# Fitting a nanobody to a PapB/FocB family regulator

A protein surface that mixes aromatic rings with arginines and lysines poses an awkward chemical problem. The rings invite nonpolar contact, but the charged groups beside them are costly to bury without a partner. This target, a PapB/FocB family fimbrial expression transcriptional regulator from Edwardsiella, presented just such a mixture to a nanobody.

Target sequence, possibly a single domain: MNENRLSDRKHIDRFLYPGKVPIEHFEMLVELSGIRSKRVIMALERYLVGGEKRKTLCETNAVSLSYFSVKLKQLHNCSVLVMKLCPYYDFSLAKNKNDK

Starting nanobody: QVQLVESGGGLVQAGGSLRLSCAASRSLDDFLLIGWYRQAPGKQRELVADIFVFGFTVYADSVKGRFTIARDNAKNTAYLQMNSLKPEDTAVYYCNAILESPLGEELWGQGTQVTVSS

The two are predicted to dock like this:
């Protein structure tokens, strides 16, 4: 079977997979990351939210592949840090919340 | 067109070390990820380790702390350093990569046998 195996890699659920990042999630990661270049932000969105090919979107946005990769890593590192912070918020919300 | 060629397998005593190599026929930056699976006789193929294009790594729980995956972009080669080997690490180890373009196309190496004797 020549099936796409990315869905079978459960560890990938924590990874920013091309075309699988919801727009609101992406926007919050950009805010946290401090990335300011509009060209790079547009390219990252088209990749992570839209699922477009890296080479095509880098050519369209005048962004080198190597620079794109640096910024993609920057977003991913932010996402990893957010995951590490989650226990501090989940417990706080559960303790203080009226939602039971 | 794109090929993955494995090397470094062999016979080693328990507690020993091996380093597997996976040489790609093109830049590692063309892959979303590259990594290793293994399959022991009569068992399902299982993920051992992945390294993503931007350096994020994932390991199976059974190998954490003993195995290290790395990449050398200048040589278009991924490495799996296997330390503190156990008999249960005995398997055929396959290099695997996922192309970014076309997204999700999967490539497999030929496999290299790793045998750990007690």
């Amino acid at each position: 079977m020549n099936e796409n195996r990315l869905s079978d890699r459960k560890h990938i659920d924590r990874f920013l997979y091309p075309g699988k990042v919801p727009i609101e999630h992406f926007e919050m990661l950009v805010e946290l990351s401090g990335i300011r270049s509009k060209r790079v932000i547009m390219a990252l969105e088209r990749y992570l939210v839209g699922g477009e090919k890296r080479k095509t979107l880098c050519e369209t946005n005048a962004v080198s592949l190597s620079y794109f990769s640096v910024k993609l890593k920057q977003l991913h590192n932010c996402s990893v840090l957010v995951m590490k912070l989650c226990p501090y918020y989940d417990f706080s919300l559960a303790k203080n919340k009226n939602d039971k | 067109q794109v090929q993955l060629v494995e090397s470094g397998g062999g016979l080693v005593q328990a507690g020993g070390s091996l380093r597997l190599s996976c040489a790609a026929s093109r830049s590692l930056d063309d892959f979303l990820l590259i990594g290793w699976y293994r399959q022991a006789p009569g068992k399902q193929r299982e993920l051992v380790a992945d390294i993503f294009v931007f350096g994020f790594t994932v390991y199976a729980d059974s190998v954490k702390g003993r195995f290290t995956i790395a990449r050398d972009n200048a040589k278009n080669t991924a490495y799996l350093q296997m330390n503190s080997l156990k008999p249960e690490d005995t398997a055929v180890y396959y290099c695997n990569a996922i192309l970014e373009s076309p997204l999700g196309e999967e490539l497999w190496g030929q496999g290299t046998q790793v045998t750990v004797s007690s």

Every structure and binding effect here was inferred by computation, and none was observed experimentally. Residues are numbered sequentially along each chain, without an antibody numbering scheme. A script chose the substitutions, and each candidate was built on and compared with the incumbent, the best design so far. The first incumbent, the starting nanobody, had no reliable predicted binding position.

## CDR2 and its neighboring loops

The first candidate, Phe54→Ser with Phe56→Tyr in the binder's CDR2, ranked worse. Both substitutions added hydroxyl groups, and the first also removed a ring. Neither this candidate nor its parent docked convincingly, so no contacts could explain the difference.

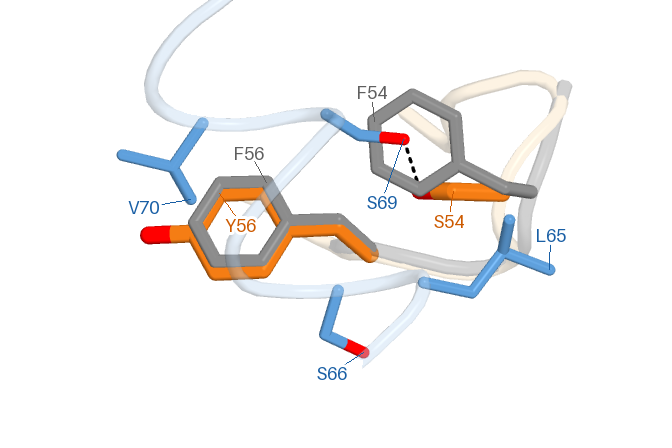
Phe54→Ser and Phe56→Tyr near target Leu65, Ser66, Ser69 and Val70, with the old binder overlaid on the new pose; old side chains are gray, new ones orange and target residues blue. Only one of the repeated predictions is pictured each time, with dashes for its possible hydrogen bonds; the text goes by what most predictions agree on, which may be fewer bonds.

Phe54→Asp, paired with Gly104→Ser in CDR3, left the ranking about level. This time a pose emerged: Asp54 lay against the target's Phe15, Leu72 and Lys73 and hydrogen-bonded to its His76, while Ser104 found no lasting partner. A clearer pose was not enough to displace the incumbent.

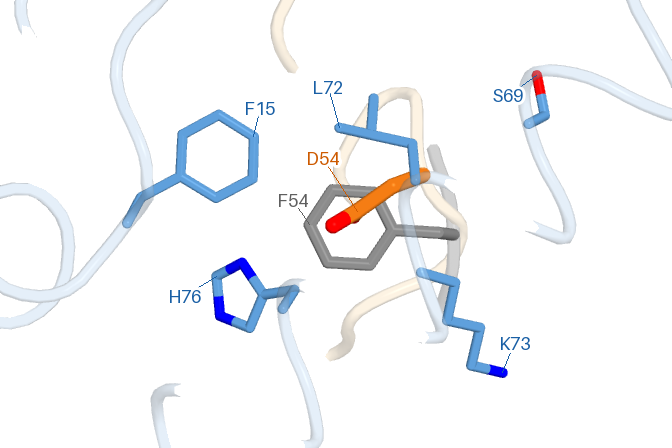
Phe54→Asp beside target Phe15, Leu72, Lys73 and His76.

The calculation disfavored the combination of Leu32→Phe, Phe52→Lys, Phe54→Leu and Glu100→Val. These substitutions touched all three CDRs and made the binder more positive, perhaps a liability against a basic surface. With the docking uncertain before and after, the cause stayed open.

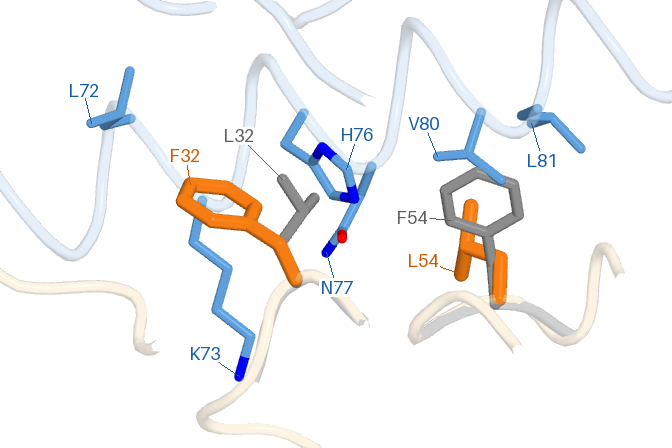
Leu32→Phe and Phe54→Leu near target Leu72, Lys73, His76 and Val80, with the old binder overlaid on the new pose.

With Phe54→Val, Ile98→Val and Glu100→Asp, computed binding was essentially unchanged. The candidate did settle into place, with Val54 against the target's Leu72 and Lys73 and Val98 against its Leu6. Asp100 hydrogen-bonded to target Tyr47 and formed a salt bridge with target Arg54. These chemically reasonable contacts brought no net gain, and the starting design stayed.

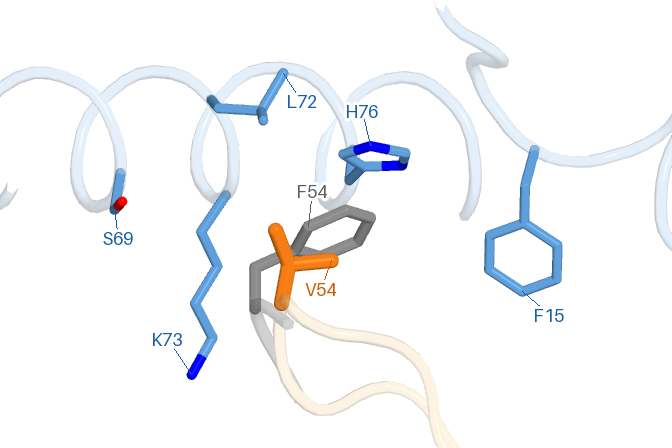
Phe54→Val among target Phe15, Ser69, Leu72 and Lys73.

Computed binding went down with Phe52→Tyr, Phe56→Arg and Ser101→Ile. CDR2 became more polar and more positive, while CDR3 gained a branched hydrocarbon. No dependable pose appeared to show which of these mattered.

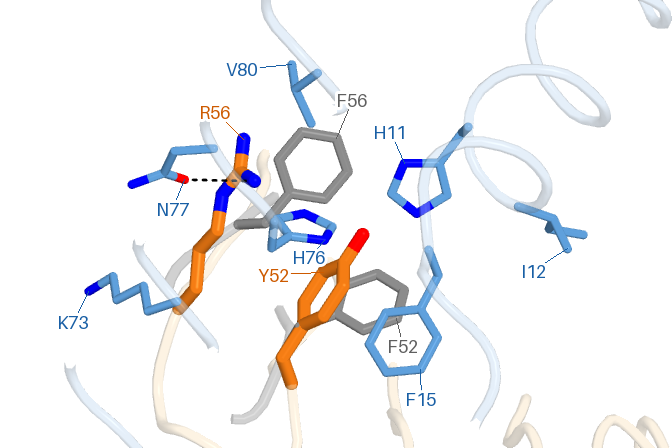
Phe52→Tyr and Phe56→Arg near target His11, Phe15, Lys73 and His76.

Val53→Leu together with Glu106→Gln ranked better and became the incumbent. The previously unplaced nanobody now had a defined position, with Leu53 resting on the target's Arg54 and Gln106 on its Arg5. Leucine reaches farther than valine and may have fitted better along the arginine's hydrocarbon stem. Why removing an acid next to another arginine might help was not evident, and neither substitution was tested alone.

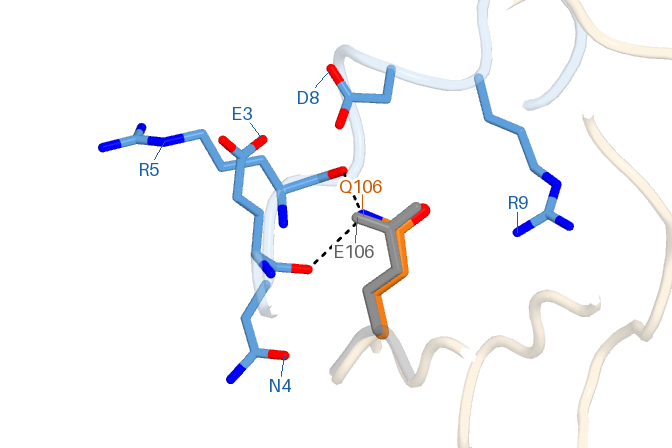
Glu106→Gln near target Asn4, Arg5, Asp8 and Arg9, with the old binder overlaid on the new pose.

## Around the target's Phe15, Tyr17 and Tyr47

The next candidate carried Leu32→Ala, Asp50→Leu and Glu105→Asp, and it ranked worse. In the incumbent, Leu32 of CDR1 had covered the target's Phe15, Tyr17 and Pro18. Asp50 of CDR2 had made a salt bridge to target Arg9 and a hydrogen bond to target His11, while Glu105 had no regular partner. The pose became unreliable, plausibly because alanine offered too little surface and leucine could not replace the polar bonds.

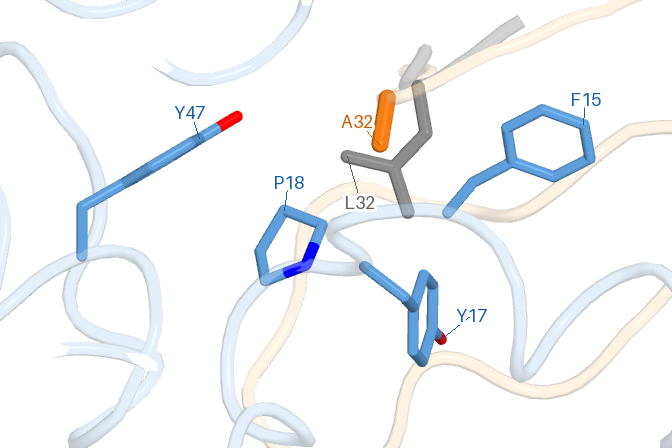
Leu32→Ala beside target Phe15, Tyr17, Pro18 and Tyr47.

Phe52→Asn, Phe54→Leu and Asn96→Pro made no real difference to computed binding, and the incumbent stayed. In a shifted pose, Asn52 kept the phenylalanine's contact with target Phe15 but lost His11, and Leu54 retained target Leu72, Lys73 and His76. Pro96 traded a hydrogen bond to target Arg9 for contact with Leu6. Binder Arg45 and Phe56 also reached target Asn4 and Phe15, respectively. Neither replaced ring appeared indispensable.

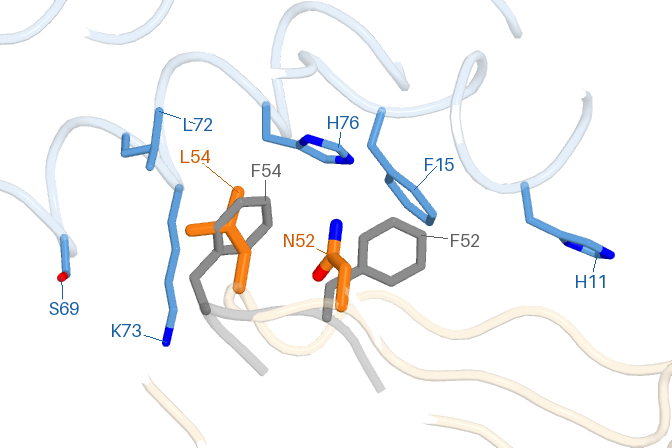
Phe54→Leu and Phe52→Asn with target His11, Phe15, Leu72, Lys73 and His76.

Phe54→Gln with Glu100→Trp was strongly disfavored by the calculation. Phe54 had rested on the target's Leu72, Lys73 and His76, and Glu100 had made a hydrogen bond to its Tyr47 and a salt bridge to its Arg54. The new candidate had no trustworthy pose. Tryptophan cannot balance an arginine's charge, which offered a likely explanation, although the glutamine may have contributed.

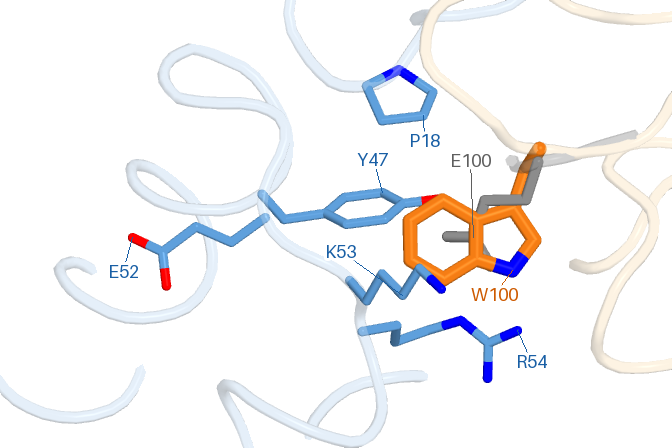
Glu100→Trp near target Tyr47, Lys53 and Arg54, with the variant overlaid on the earlier pose.

For Leu32→Glu, Phe52→Pro, Ile98→Val and Gly104→Asp, computed binding fell sharply. Leu32 and Phe52 had both lain on the target's Phe15, Ile98 had touched its Leu6, and Gly104 had grazed Leu6 and Tyr17. The docking became uncertain. Placing acids by this largely nonpolar patch probably carried a cost, and proline may also have distorted CDR2.

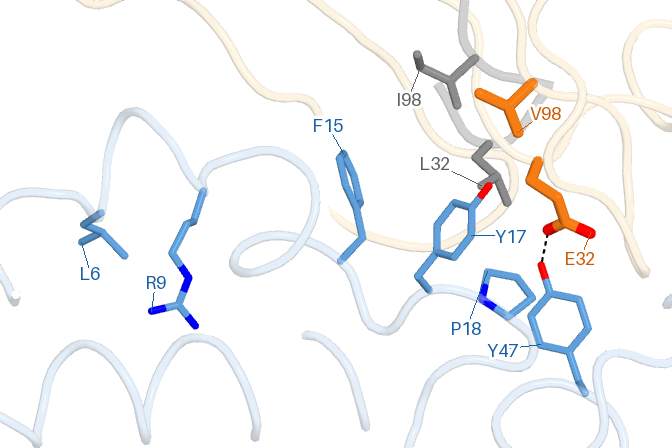
Leu32→Glu and Ile98→Val near target Leu6, Phe15, Tyr17 and Pro18.

The calculation disfavored Phe54→Asp, Leu103→Pro and the reversion Gln106→Glu. Before these substitutions, Phe54 had met the target's helix around Lys73, Leu103 its Tyr17 and Pro18, and Gln106 its Arg5. Afterward the binder could not be placed reliably. Asp54 had appeared in a neutral candidate earlier, so it could not simply be assigned the blame.

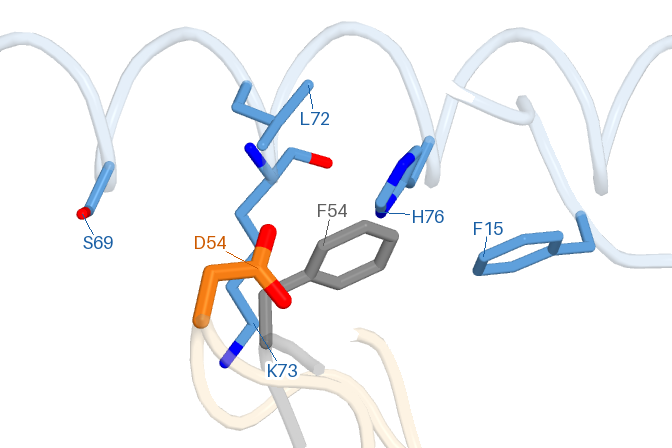
Phe54→Asp near target Phe15, Leu72, Lys73 and His76.

Asp29→Leu with Asp50→Tyr also ranked worse, leaving no well-defined complex. Asp29 had hydrogen-bonded to target Arg54 through backbone, an interaction that need not depend on its acid. Asp50 had paired with target Arg9 and His11. Together with the earlier leucine at position 50, this suggested that a small acid suited that spot, though neither replacement came alone.

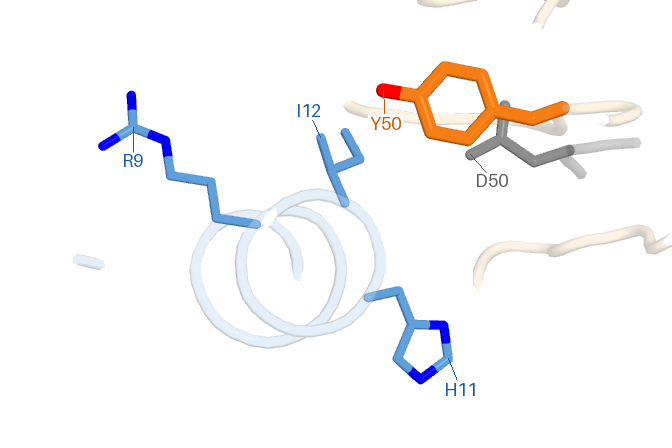
Asp50→Tyr beside target Arg9, His11 and Ile12.

Combining Leu32→Phe, Leu53→Phe, Phe54→Asp and Gly104→Asp lowered computed binding. The leucines had packed against the target's Tyr17 patch and Arg54, respectively, and rigid rings may have fitted less well. Acids also replaced the ring near target Leu72 and the glycine near target Tyr17. Without a credible new pose, these possibilities could not be separated.

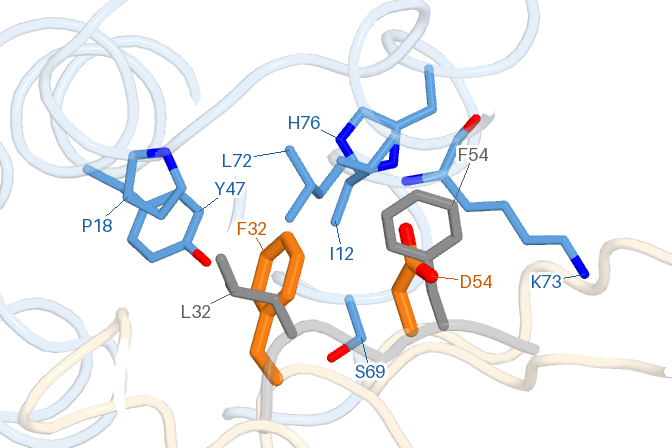
Phe54→Asp and Leu32→Phe near target Pro18, Tyr47, Leu72, Lys73 and His76.

## Between the target's Pro18 loop and Lys73 helix

Phe52→His, Phe54→Val and Gly104→Leu raised computed binding, and all were carried into a new incumbent. Where glycine had only brushed the target, Leu104 packed against Leu6, Tyr17, Pro18 and Lys20. His52 kept target Phe15 but not His11. Val54 gave up target Leu72 and His76, lying against Ser69 and Lys73 with a backbone hydrogen bond to the latter.

As the pose shifted, binder Leu33 gained target Phe15 and Tyr17, while binder Asp50 lost its hydrogen bond to His11. The added nonpolar surface at position 104 was an appealing explanation, but the gain belonged to the whole set.

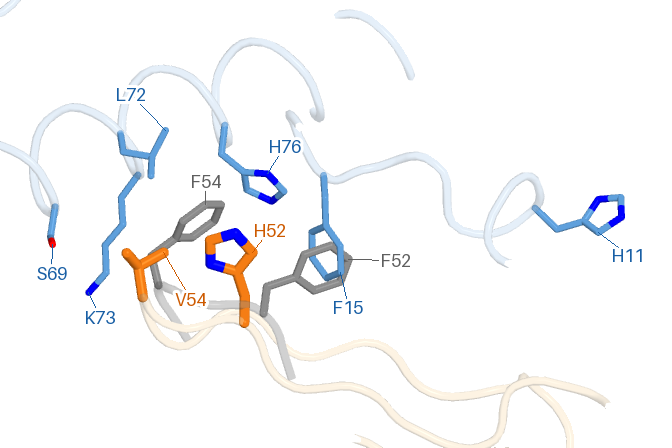
Phe54→Val and Phe52→His with target His11, Phe15, Ser69 and Lys73.

A candidate bearing Leu32→Arg, His52→Lys and Phe56→His ranked far worse. Leu32 had lain on the target's Tyr17 and Pro18, His52 on its Phe15, and Phe56 on its Lys73 and His76. No convincing pose survived. Bringing positive charges to nonpolar contacts on an already basic surface was a plausible cause.

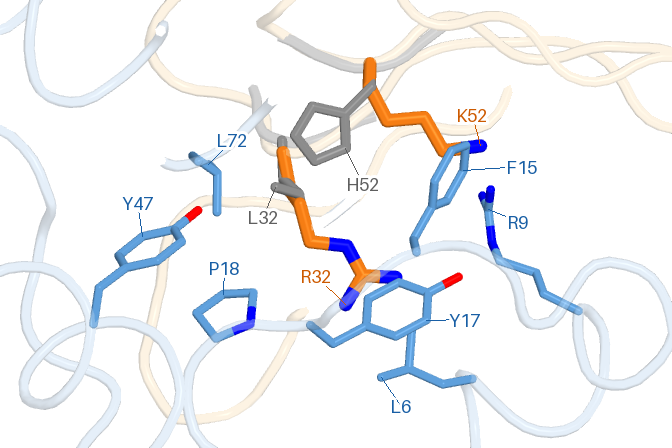
Leu32→Arg and His52→Lys near target Arg9, Phe15, Tyr17 and Pro18, with the variant overlaid on the earlier pose.

Phe56→Val and Glu100→Leu sent computed binding steeply down, and the placement became doubtful. Valine may have been too short to cover target Lys73 and His76 as Phe56 had. Leucine could supply neither the hydrogen bond to target Tyr47 nor the salt bridge to target Arg54, echoing the other candidates that had removed the acid at position 100.

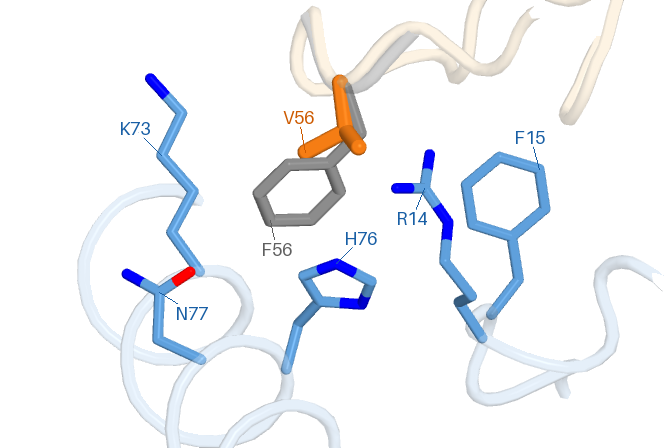
Phe56→Val near target Phe15, Lys73, His76 and Asn77, with the variant overlaid on the earlier pose.

Phe56→Tyr, Val58→Lys and Leu103→Asp were together disfavored by the calculation. Tyr56 kept the ring's contacts, added target Phe15, and hydrogen-bonded to Asn77 and the backbone of Lys73. However, Lys58 left the valine's partners, target Ile12 and Phe15, for the like-charged Arg14, and Asp103 lost hold of target Pro18.

In the shifted pose, binder Pro102 reached target Lys20 and Gly51. Binder Leu33 and Tyr37 parted from target Tyr17 and Arg9, respectively, and Val54 lost its backbone hydrogen bond. The lost packing may have outweighed the new bonds.

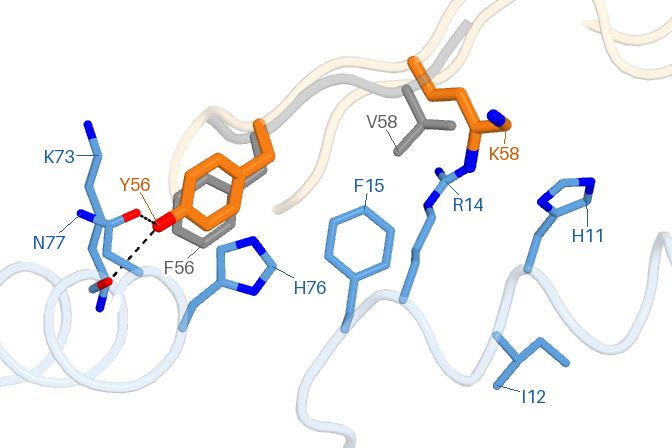
Phe56→Tyr and Val58→Lys with target Arg14, Phe15, Lys73, His76 and Asn77.

Phe56→Leu, Glu100→Asp, Ser101→Thr and Pro102→Ala were favored by the calculation and produced a new incumbent. Leu56 kept target Lys73 and His76 and added Phe15. The shorter Asp100 preserved the hydrogen bond to target Tyr47 and the salt bridge to Arg54. Thr101 only skimmed target Pro18, whereas serine had touched Lys53. Ala102, unlike the unengaged proline, met target Gly51 and made a backbone hydrogen bond to Lys20.

The pose moved again, bringing binder Leu47 and Val58 onto target His11 and Val54 onto Leu72. Val54 lost its backbone bond, and binder Leu33 and Leu103 left target Tyr17 and Pro18, respectively. No single substitution could be credited.

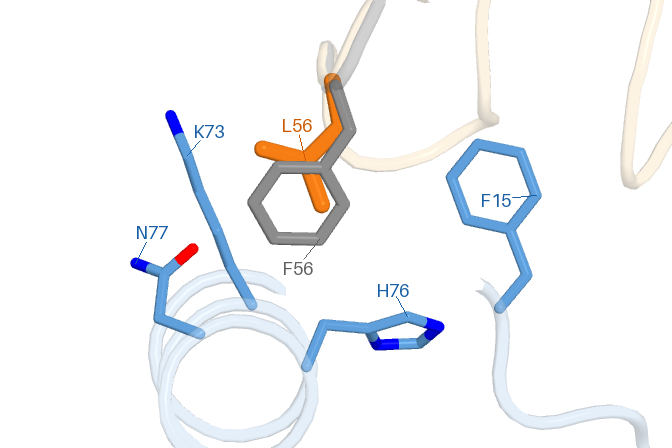
Phe56→Leu beside target Phe15, Lys73, His76 and Asn77.

## The interface as a whole

That last candidate was the best overall. It ranked far better than the start, with moderate confidence in its predicted interface. It carried Phe52→His, Val53→Leu, Phe54→Val, Phe56→Leu, Glu100→Asp, Ser101→Thr, Pro102→Ala, Gly104→Leu and Glu106→Gln.

Final nanobody: QVQLVESGGGLVQAGGSLRLSCAASRSLDDFLLIGWYRQAPGKQRELVADIHLVGLTVYADSVKGRFTIARDNAKNTAYLQMNSLKPEDTAVYYCNAILDTALLEQLWGQGTQVTVSS

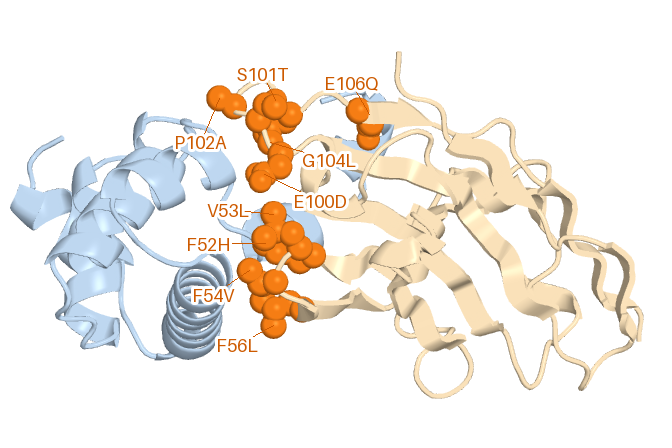
The final complex, with the target pale blue, the binder pale orange and side chains that differ from the start as orange spheres.

The predictions favored moderately sized nonpolar side chains over much of this site. Binder Leu32 and Leu104 covered the target's Tyr17 and Pro18, while binder Leu33, His52, Leu56 and Val58 gathered around its Phe15. Binder Val54 and Leu56 lined the target helix from Ser69 to His76, and binder Leu53 lay along target Arg54.

The predictions also favored acids with specific partners: aspartate or glutamate at binder position 100 for target Tyr47 and Arg54, and aspartate at 50 for target His11. Backbone hydrogen bonds at binder positions 29 and 102 completed the interface.

Because substitutions always came in groups, the cautions remain inferences. The predictions argued against removing the acids at binder positions 50 and 100, replacing Leu32, putting acids at 103 or 104, and adding positive charge at 52, 56 or 58. They favored a binder that covered the target's rings and hydrocarbon stems and placed negative charge where a partner was within reach.